# Shaping a minibinder for YtkD, side chain by side chain

YtkD is a nucleoside triphosphatase from the Bacillaceae family of bacteria. The site addressed here combines strands and loops, and includes a pair of neighbouring tyrosines, a glycine-rich turn bearing a lysine, and several other charged side chains.

Target sequence: MQEFYDYYNNPVKLSFKDHPFSSEPKHVWVICQYRGKWLLTEHKERGLEFPGGKVEEGETASEAAVREVKEETGGIVDQLRYVGQYFVKGKGGTIIKNVYFAEVLQLREEAHYFETNGPVLLEQLPEALPRQKEYSFMMKDKVLPCCLERIGTA

Starting binder, a helical protein of 91 residues: SRRKNGVMHPALDIVVDELYGFLDDFVEDKSIRREMRRGAERYEEDDEALIEFLIRLFQRIAREERSADVREGAREFVEELREAREEVRAQ

Modelled complex:
Amino acid sequence: MQEFYDYYNNPVKLSFKDHPFSSEPKHVWVICQYRGKWLLTEHKERGLEFPGGKVEEGETASEAAVREVKEETGGIVDQLRYVGQYFVKGKGGTIIKNVYFAEVLQLREEAHYFETNGPVLLEQLPEALPRQKEYSFMMKDKVLPCCLERIGTA
Amino acid sequence: SRRKNGVMHPALDIVVDELYGFLDDFVEDKSIRREMRRGAERYEEDDEALIEFLIRLFQRIAREERSADVREGAREFVEELREAREEVRAQ
């Protein structure tokens, strides 16, 4: 288990164990690849980030992960792997998120990407990403590098 | 204070981003989020006016919301907004 602070200085706990904080997380975040490139979305307000969002009623976290990738990037997930779960003690309460790694088989142009401007493909994530203005705060704490290291060892 | 090229002061921008997340996650009344968006549009050229609007909005949340955790979170945001105001005034 790793402990640190997010971009807003909220306490975070990150674990790679099987759902250690909640069996019913309300949020998902999906580290995506398409043909060996990182597949992000450009959120209209937050900037560049990996896809994610809230789990909807009647939906599993895995189903939410697949849906969010499609809605925000047009990506059709081929393989989805649970990476870990993290806990954020936010100012209004606790937020618990599942992190997935997704391999996207197809990337389809959509008429509408909802809260985003659609897919962005990157050969590499920038060095010193937390200093890059165009990236969302969700990319700017230790969750991402810790999860990438875990993904690389699996 | 006047924004150059419509760019919000960085200290305020960080707080505003977190305020939207807080409303989305913990405040059931969606009309509050719409009210905040309208205020951001109304005061897009004036960071101090936006801060004063946001302080009033979040003081109301701190008085009226049912959850004690949400009320306390709103009070913390009022303090962060006051700190952002000092930074805006100092630029």
């Amino acid at each position: 288990m790793q402990e640190f602070y997010d971009y807003y200085n909220n306490p975070v706990k990150l674990s790679f164990k099987d759902h250690p904080f909640s069996s019913e997380p309300k949020h998902v975040w999906v580290i995506c690849q398409y043909r060996g490139k990182w597949l992000l979305t450009e959120h209209k307000e937050r900037g560049l980030e990996f896809p994610g969002g809230k789990v909807e009623e009647g939906e599993t976290a895995s189903e939410a992960a697949v849906r969010e990738v499609k809605e925000e990037t047009g990506g059709i997930v081929d393989q989805l792997r649970y990476v870990g779960q993290y806990f954020v003690k936010g100012k209004g309460g606790t937020i618990i998120k599942n992190v997935y790694f997704a391999e996207v088989l197809q990337l389809r142009e959509e008429a509408h990407y909802f809260e985003t401007n659609g897919p962005v493909l990157l050969e590499q994530l920038p060095e010193a990403l937390p200093r890059q203005k165009e990236y969302s705060f969700m990319m700017k704490d230790k969750v991402l590098p810790c999860c990438l290291e875990r993904i690389g060892t699996a | 204070s006047r924004r150059k090229n419509g760019v919000m002061h960085p200290a305020l921008d960080i707080v505003v981003d977190e305020l939207y997340g807080f409303l989305d996650d913990f405040v059931e009344d969606k009309s509050i989020r719409r009210e905040m968006r309208r205020g951001a549009e109304r005061y897009e050229e004036d960071d101090e006016a936006l801060i004063e609007f946001l302080i009033r909005l979040f003081q109301r949340i701190a008085r009226e919301e049912r959850s004690a955790d949400v009320r306390e979170g709103a009070r913390e945001f009022v303090e962060e907004l006051r700190e952002a105001r000092e930074e805006v005034r100092a630029q």

In the starting model, the binder's first helix ran from the target's Tyr7 and Tyr8 past the turn around Lys91 to Ile95 and Lys54. Its second helix faced the target's Glu45, and its fourth met Lys91.

All structures and changes in binding described here were computed, and none was measured. Each round tested one or more replacements on the incumbent, the best design up to that point.

## Round 1: D24W + F77Y

The binder's Asp24, in helix 1, had a backbone hydrogen bond with the target's Lys54, while Phe77, in helix 4, rested against the target's Lys91. With both replaced, predicted affinity was far lower, and the starting design stayed.

The variant could not be placed reliably on the target. A bulky tryptophan may have fitted poorly where a small acid sat beside a lysine, but this round alone could not apportion the loss.

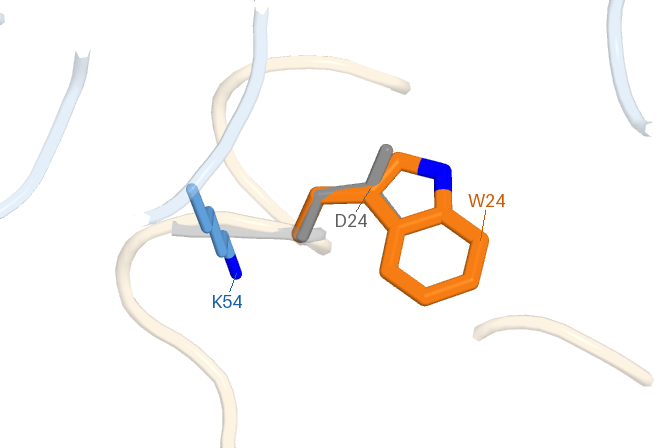
D24W beside the target's Lys54, with the variant laid onto the earlier design's pose; in close-ups the old side chain is gray, the new one orange and target residues blue. Throughout, dashed lines are the polar contacts of just the one model drawn; a bond that most other predictions lack is treated as absent in the text.

## Round 2: F77Y

Taken alone, this replacement added a hydroxyl to the binder ring that lay against the target's Lys91. Predicted binding was reduced, so phenylalanine remained.

Again the model gave no dependable arrangement. Perhaps the hydroxyl crowded its surroundings or lacked a hydrogen-bond partner. The loss was smaller than in round 1, suggesting that D24W had done additional harm.

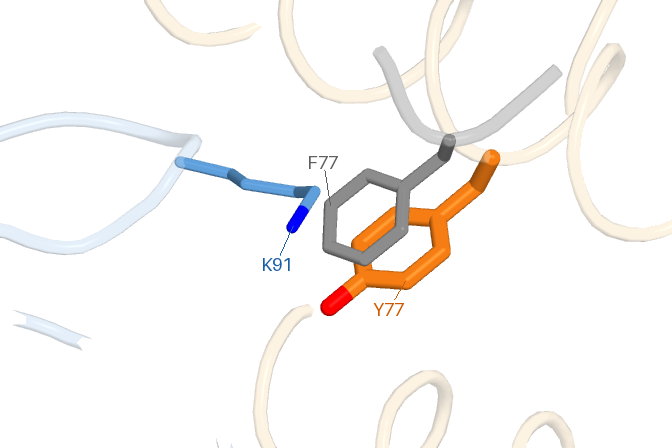
F77Y next to the target's Lys91.

## Round 3: E80W

Glu80, on the binder's fourth helix, formed a salt bridge with the target's Lys91. Tryptophan in its place brought a large predicted loss and was not kept.

The pose was too uncertain for new contacts to be read. Removing the lysine's charge partner is a plausible cause, though the bulk of the indole ring could also have mattered.

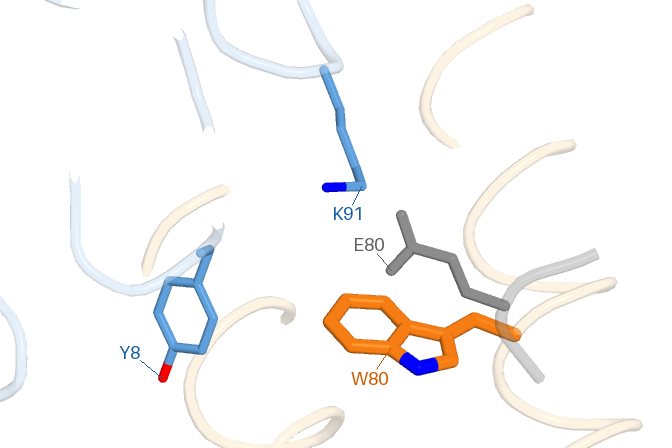
E80W with the target's Tyr8 and Lys91.

## Round 4: F22L

The ring of Phe22, in binder helix 1, lay on the target's Gly92. Predicted affinity was lower with leucine, and the incumbent held.

Leu22 touched the target's Lys91 instead, and the salt bridge from binder Arg37 to target Glu45 disappeared. Glycine leaves its backbone exposed, and a flat ring probably covered that surface better than a branched side chain did.

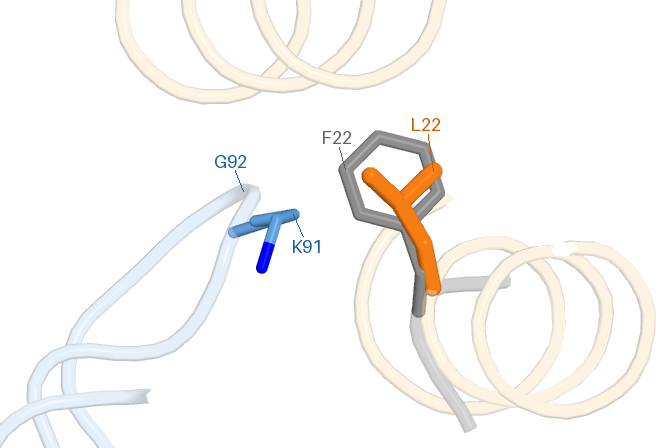
F22L beside the target's Lys91 and Gly92.

## Round 5: I14M + F26Q

Both replacements fell in binder helix 1, where Ile14 leaned on the target's Tyr7 and Tyr8, and Phe26 covered its Gly92, Gly93 and Ile95. The result was a predicted loss, and neither was carried forward.

No trustworthy pose emerged. Flexible, polar glutamine may have been a poor substitute for a ring over the glycines, although methionine's share of the effect is unknown.

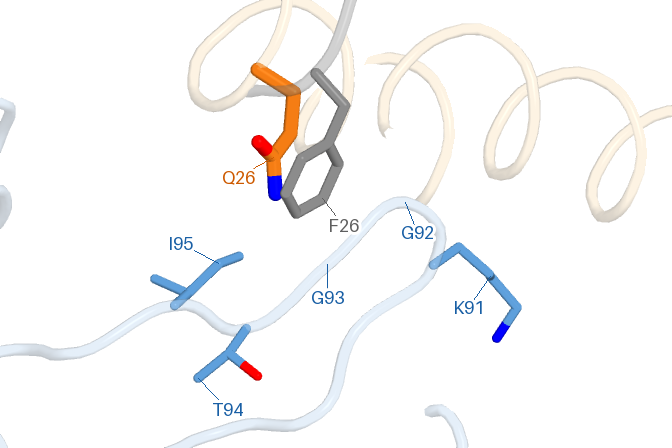
F26Q along the target's Lys91 to Ile95.

## Round 6: I14Y + D69E

Here the binder's Ile14, against the target's tyrosine pair, changed along with Asp69, a helix 4 residue that only grazed the target's Lys91 and Gly92. Predicted binding improved, making this variant the incumbent.

Tyr14 still packed against both tyrosines, and added a hydrogen bond to the backbone of Tyr7 and a backbone hydrogen bond with Tyr8. The longer Glu69 reached the target's Lys89 for a salt bridge and lay against Gly92 and Gly93. Elsewhere, binder Asp17 met target Phe137. Either replacement could have supplied the gain.

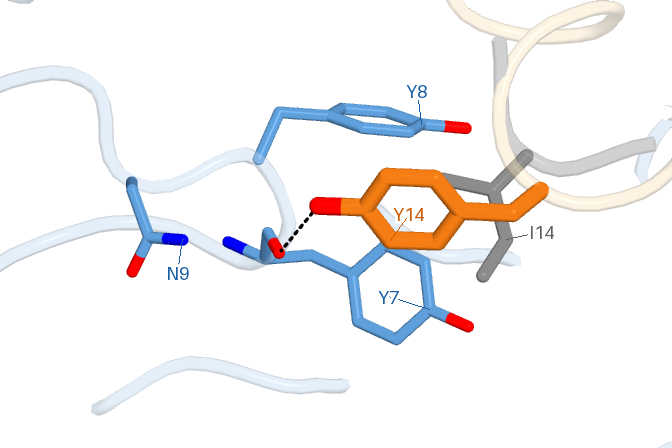
I14Y with the target's Tyr7, Tyr8 and Asn9.

## Round 7: Y14H

Histidine took the place of the binder's Tyr14, which both packed and hydrogen-bonded at the target's Tyr7 and Tyr8. Predicted affinity dropped, and tyrosine was retained.

His14 preserved the packing and the backbone bond with Tyr8, but not the bond to Tyr7's backbone. The binder's Glu18 also lost a backbone hydrogen bond with Tyr8. The smaller ring apparently could not maintain the same polar network.

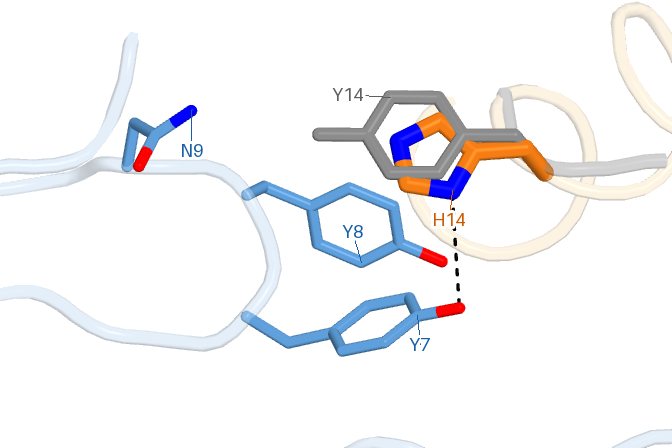
Y14H against the target's Tyr7, Tyr8 and Asn9.

## Round 8: D17K

This replacement reversed the charge of Asp17, the binder helix 1 residue touching the target's Phe137. It produced a predicted gain and was adopted.

Lys17 itself only brushed the target, near Glu45, Arg46 and Phe137 among others. However, binder Asp24 gained a salt bridge to target Arg46 and binder Asp25 settled against target Ile95, while binder Glu18 lost its hydrogen bond to target Asn10. The benefit may have been indirect, or may have come from removing a negative charge near Glu45.

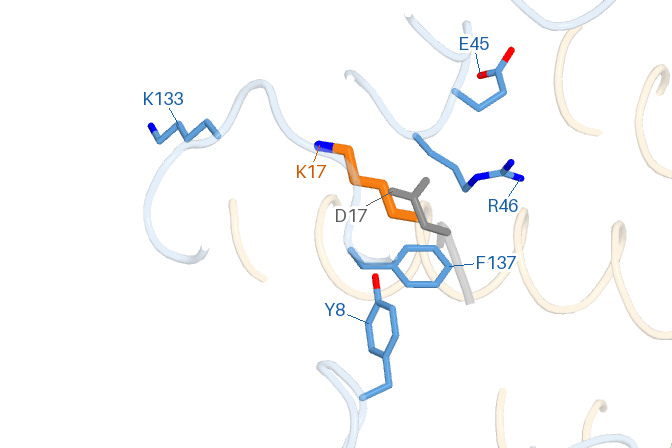
D17K amid the target's Tyr8, Glu45, Arg46, Lys133 and Phe137.

## Round 9: F26Y

A hydroxyl was added to the binder's Phe26, the ring covering the target's Gly92, Gly93 and Ile95. Predicted affinity was higher, and Tyr26 joined the incumbent.

The tyrosine kept those contacts, extended to Gly90 and hydrogen-bonded to the backbone of Gly93. Binder Phe22 also gained contact with target Lys91, and binder Arg33 paired with target Glu115. The exposed backbone of the turn seemed to suit a flat ring with a polar tip.

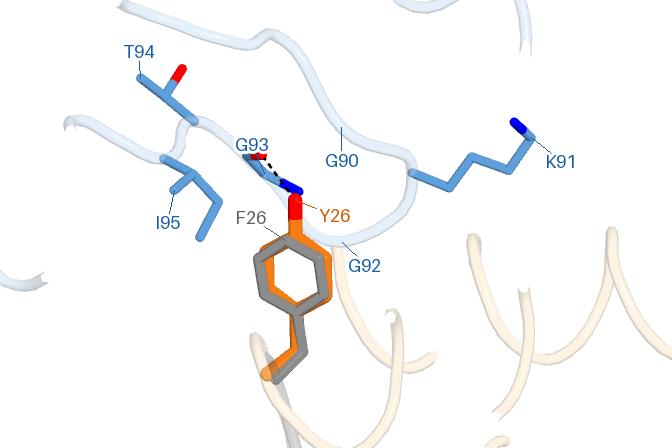
F26Y over the target's Gly90 to Ile95.

## Round 10: E69D

By now the binder's Glu69 rested on the target's Gly92, without its earlier salt bridge. Returning it to aspartate left predicted binding essentially unchanged, and Glu69 stayed.

The shorter Asp69 hardly reached the turn. Since that cost so little, Tyr14 looked the likelier source of the gain in round 6, although the surrounding design had changed since then.

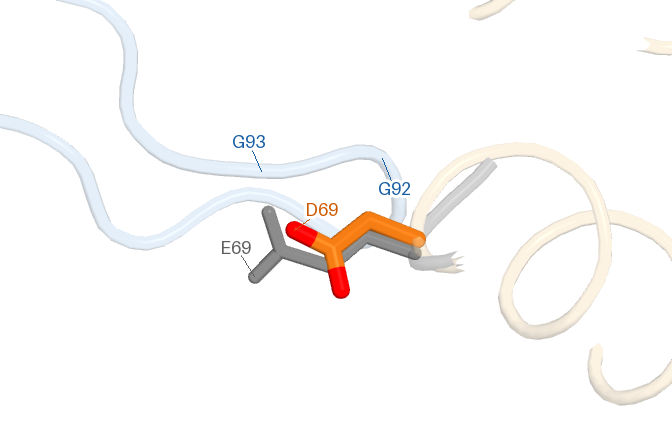
E69D near the target's Gly92 and Gly93.

## Round 11: Y26G + R33M

The binder's Tyr26 lay across the target's glycine-rich turn and Ile95, and Arg33, in helix 2, formed a salt bridge with the target's Glu115. Replacing both sharply reduced predicted binding, and the variant was dropped.

Its position on the target was uncertain. Glycine removed the whole ring and may have destabilised helix 1, while methionine could not form a salt bridge. The two effects were not separated.

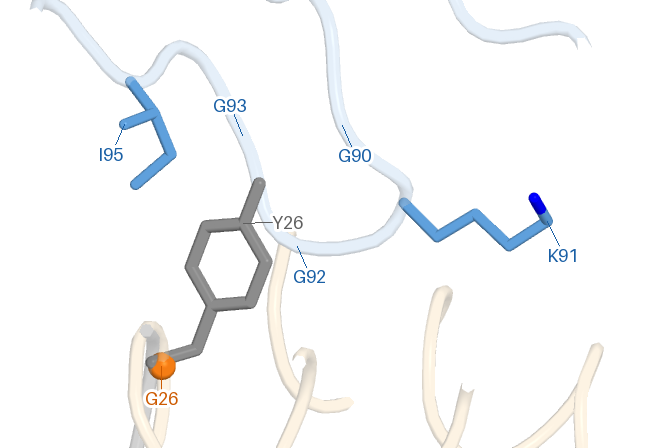
Y26G, laid onto the earlier design's pose, with the target's Gly90 to Gly93 and Ile95.

## Round 12: R33K + F77L

The binder's Arg33, paired with target Glu115, became lysine, and its Phe77, against target Lys91, became leucine. A predicted gain followed, and both were carried forward.

Lys33 bridged to the target's Glu45 as well as Glu115. Leu77 kept the packing on Lys91, and the binder's Glu80 regained its salt bridge to that lysine. A smaller nonpolar residue at 77 may have left more room for this pairing, which would fit the loss with tyrosine, but neither replacement was tested alone.

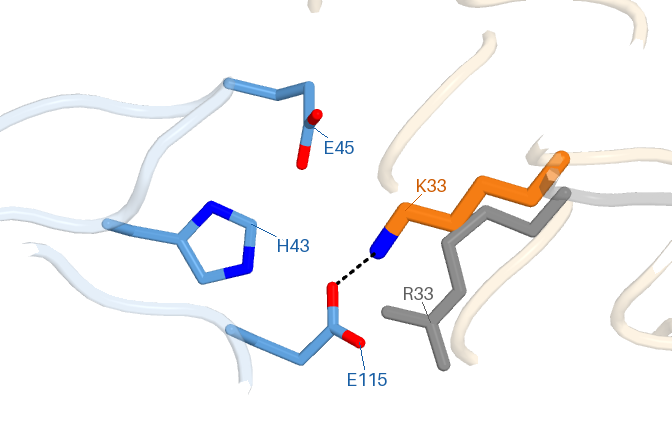
R33K facing the target's His43, Glu45 and Glu115.

## Round 13: Y26F + E69D

Two binder positions reverted to their starting residues: Tyr26, which covered the target's turn and bonded to Gly93's backbone, and Glu69, now touching Gly93. Predicted affinity was about the same, so the incumbent stood.

Phe26 kept the packing without the hydrogen bond, Asp69 made only marginal contact, and binder Val70 came against target Gly92. This tempered round 9: the ring probably mattered more than its hydroxyl, whose value may depend on the rest of the design.

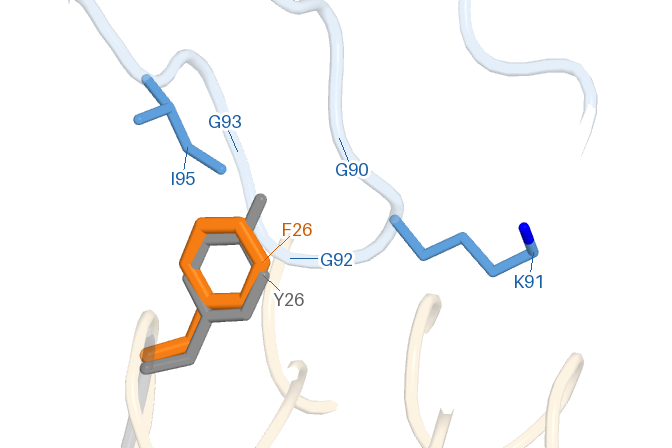
Y26F beside the target's Gly90 to Gly93 and Ile95.

## Round 14: Y14R

Arginine replaced the binder's Tyr14, which was packed against and hydrogen-bonded to the target's tyrosine pair. There was no clear predicted gain or loss, and Tyr14 remained.

Arg14 reproduced those contacts and added a further hydrogen bond to Tyr7. An aromatic ring thus seemed optional. What tyrosine and arginine shared, and isoleucine and histidine lacked, was a bond to Tyr7's backbone.

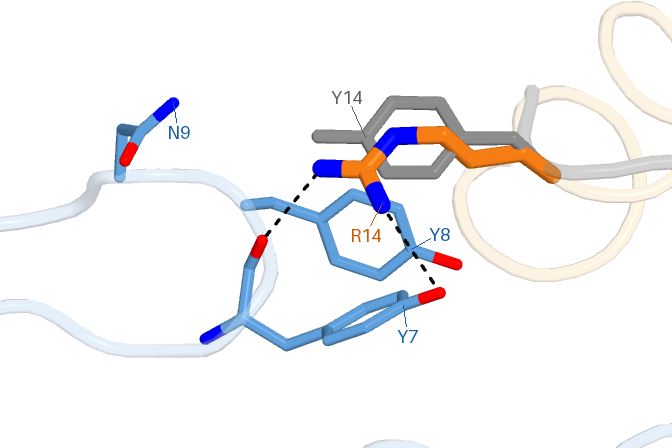
Y14R alongside the target's Tyr7, Tyr8 and Asn9.

## Round 15: K17T + D25Y

In binder helix 1, Lys17 merely skimmed the target, while Asp25 touched the target's Ile95 and had a backbone hydrogen bond with its Lys54. Predicted binding held roughly steady, and the pair was not adopted.

Thr17 contacted the target's Phe137. Tyr25 lost the Lys54 bond but packed against the target's His27, Ile95 and Met138 and hydrogen-bonded to Lys97. The contacts do not explain why this wider footprint brought no benefit; opposing effects may have cancelled.

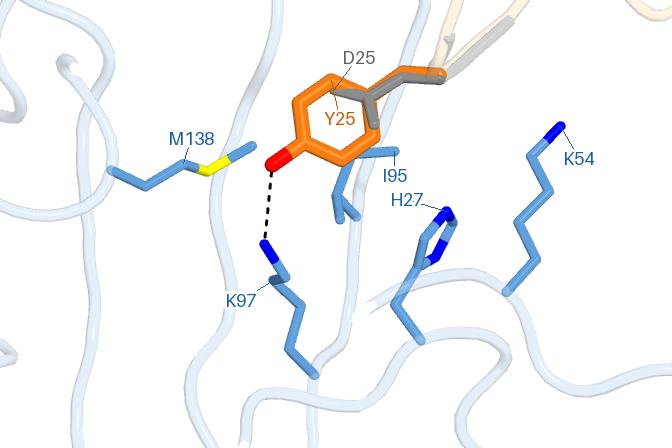
D25Y among the target's His27, Lys54, Ile95, Lys97 and Met138.

## Round 16: K33G

Glycine removed the side chain of the binder's Lys33, which bridged to the target's Glu45 and Glu115. Predicted affinity was little changed, and the incumbent was kept.

Gly33 had no persistent contact with the target. The binder's Arg37, which paired with the same glutamates in the incumbent, may have been enough. In hindsight, this hinted that Y26G drove the loss in round 11 and that F77L helped in round 12, without proving either.

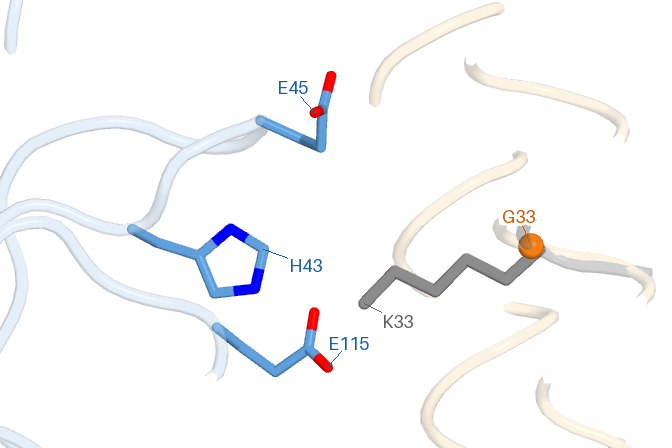
K33G with the target's His43, Glu45 and Glu115.

## The best design

The round 12 design was the best overall, with far higher predicted affinity than the start. It carried I14Y + D17K + F26Y + R33K + D69E + F77L.

Final sequence: SRRKNGVMHPALDYVVKELYGFLDDYVEDKSIKREMRRGAERYEEDDEALIEFLIRLFQRIAREERSAEVREGARELVEELREAREEVRAQ

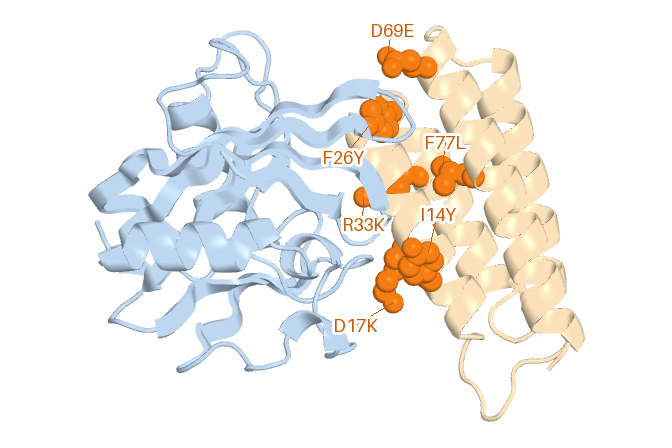
The final complex, with the target pale blue, the binder pale orange and side chains that differ from the start as orange spheres.

## What YtkD wants from a binder

The predictions favor flat rings over the target's glycine-rich turn: phenylalanine at binder position 22, and tyrosine or phenylalanine at 26. Around the target's Lys91, they favor acidic partners, the binder's Glu80 and the untested Glu18, with a nonpolar residue such as leucine at 77. At the target's tyrosine pair, binder position 14 did best with tyrosine or arginine, which could both pack and hydrogen-bond to Tyr7's backbone.

Lysine was preferred to aspartate at binder position 17. Positive residues at 33 and 37 complemented the target's Glu45 and Glu115, although the side chain at 33 appeared dispensable. Binder position 69 accepted either acid, and 25 tolerated tyrosine alongside K17T.

The predictions argue against leucine at binder position 22, histidine at 14, tyrosine at 77 and tryptophan at 80. With less certainty, because those replacements came in pairs, they also disfavor tryptophan at 24 and giving up the ring at 26.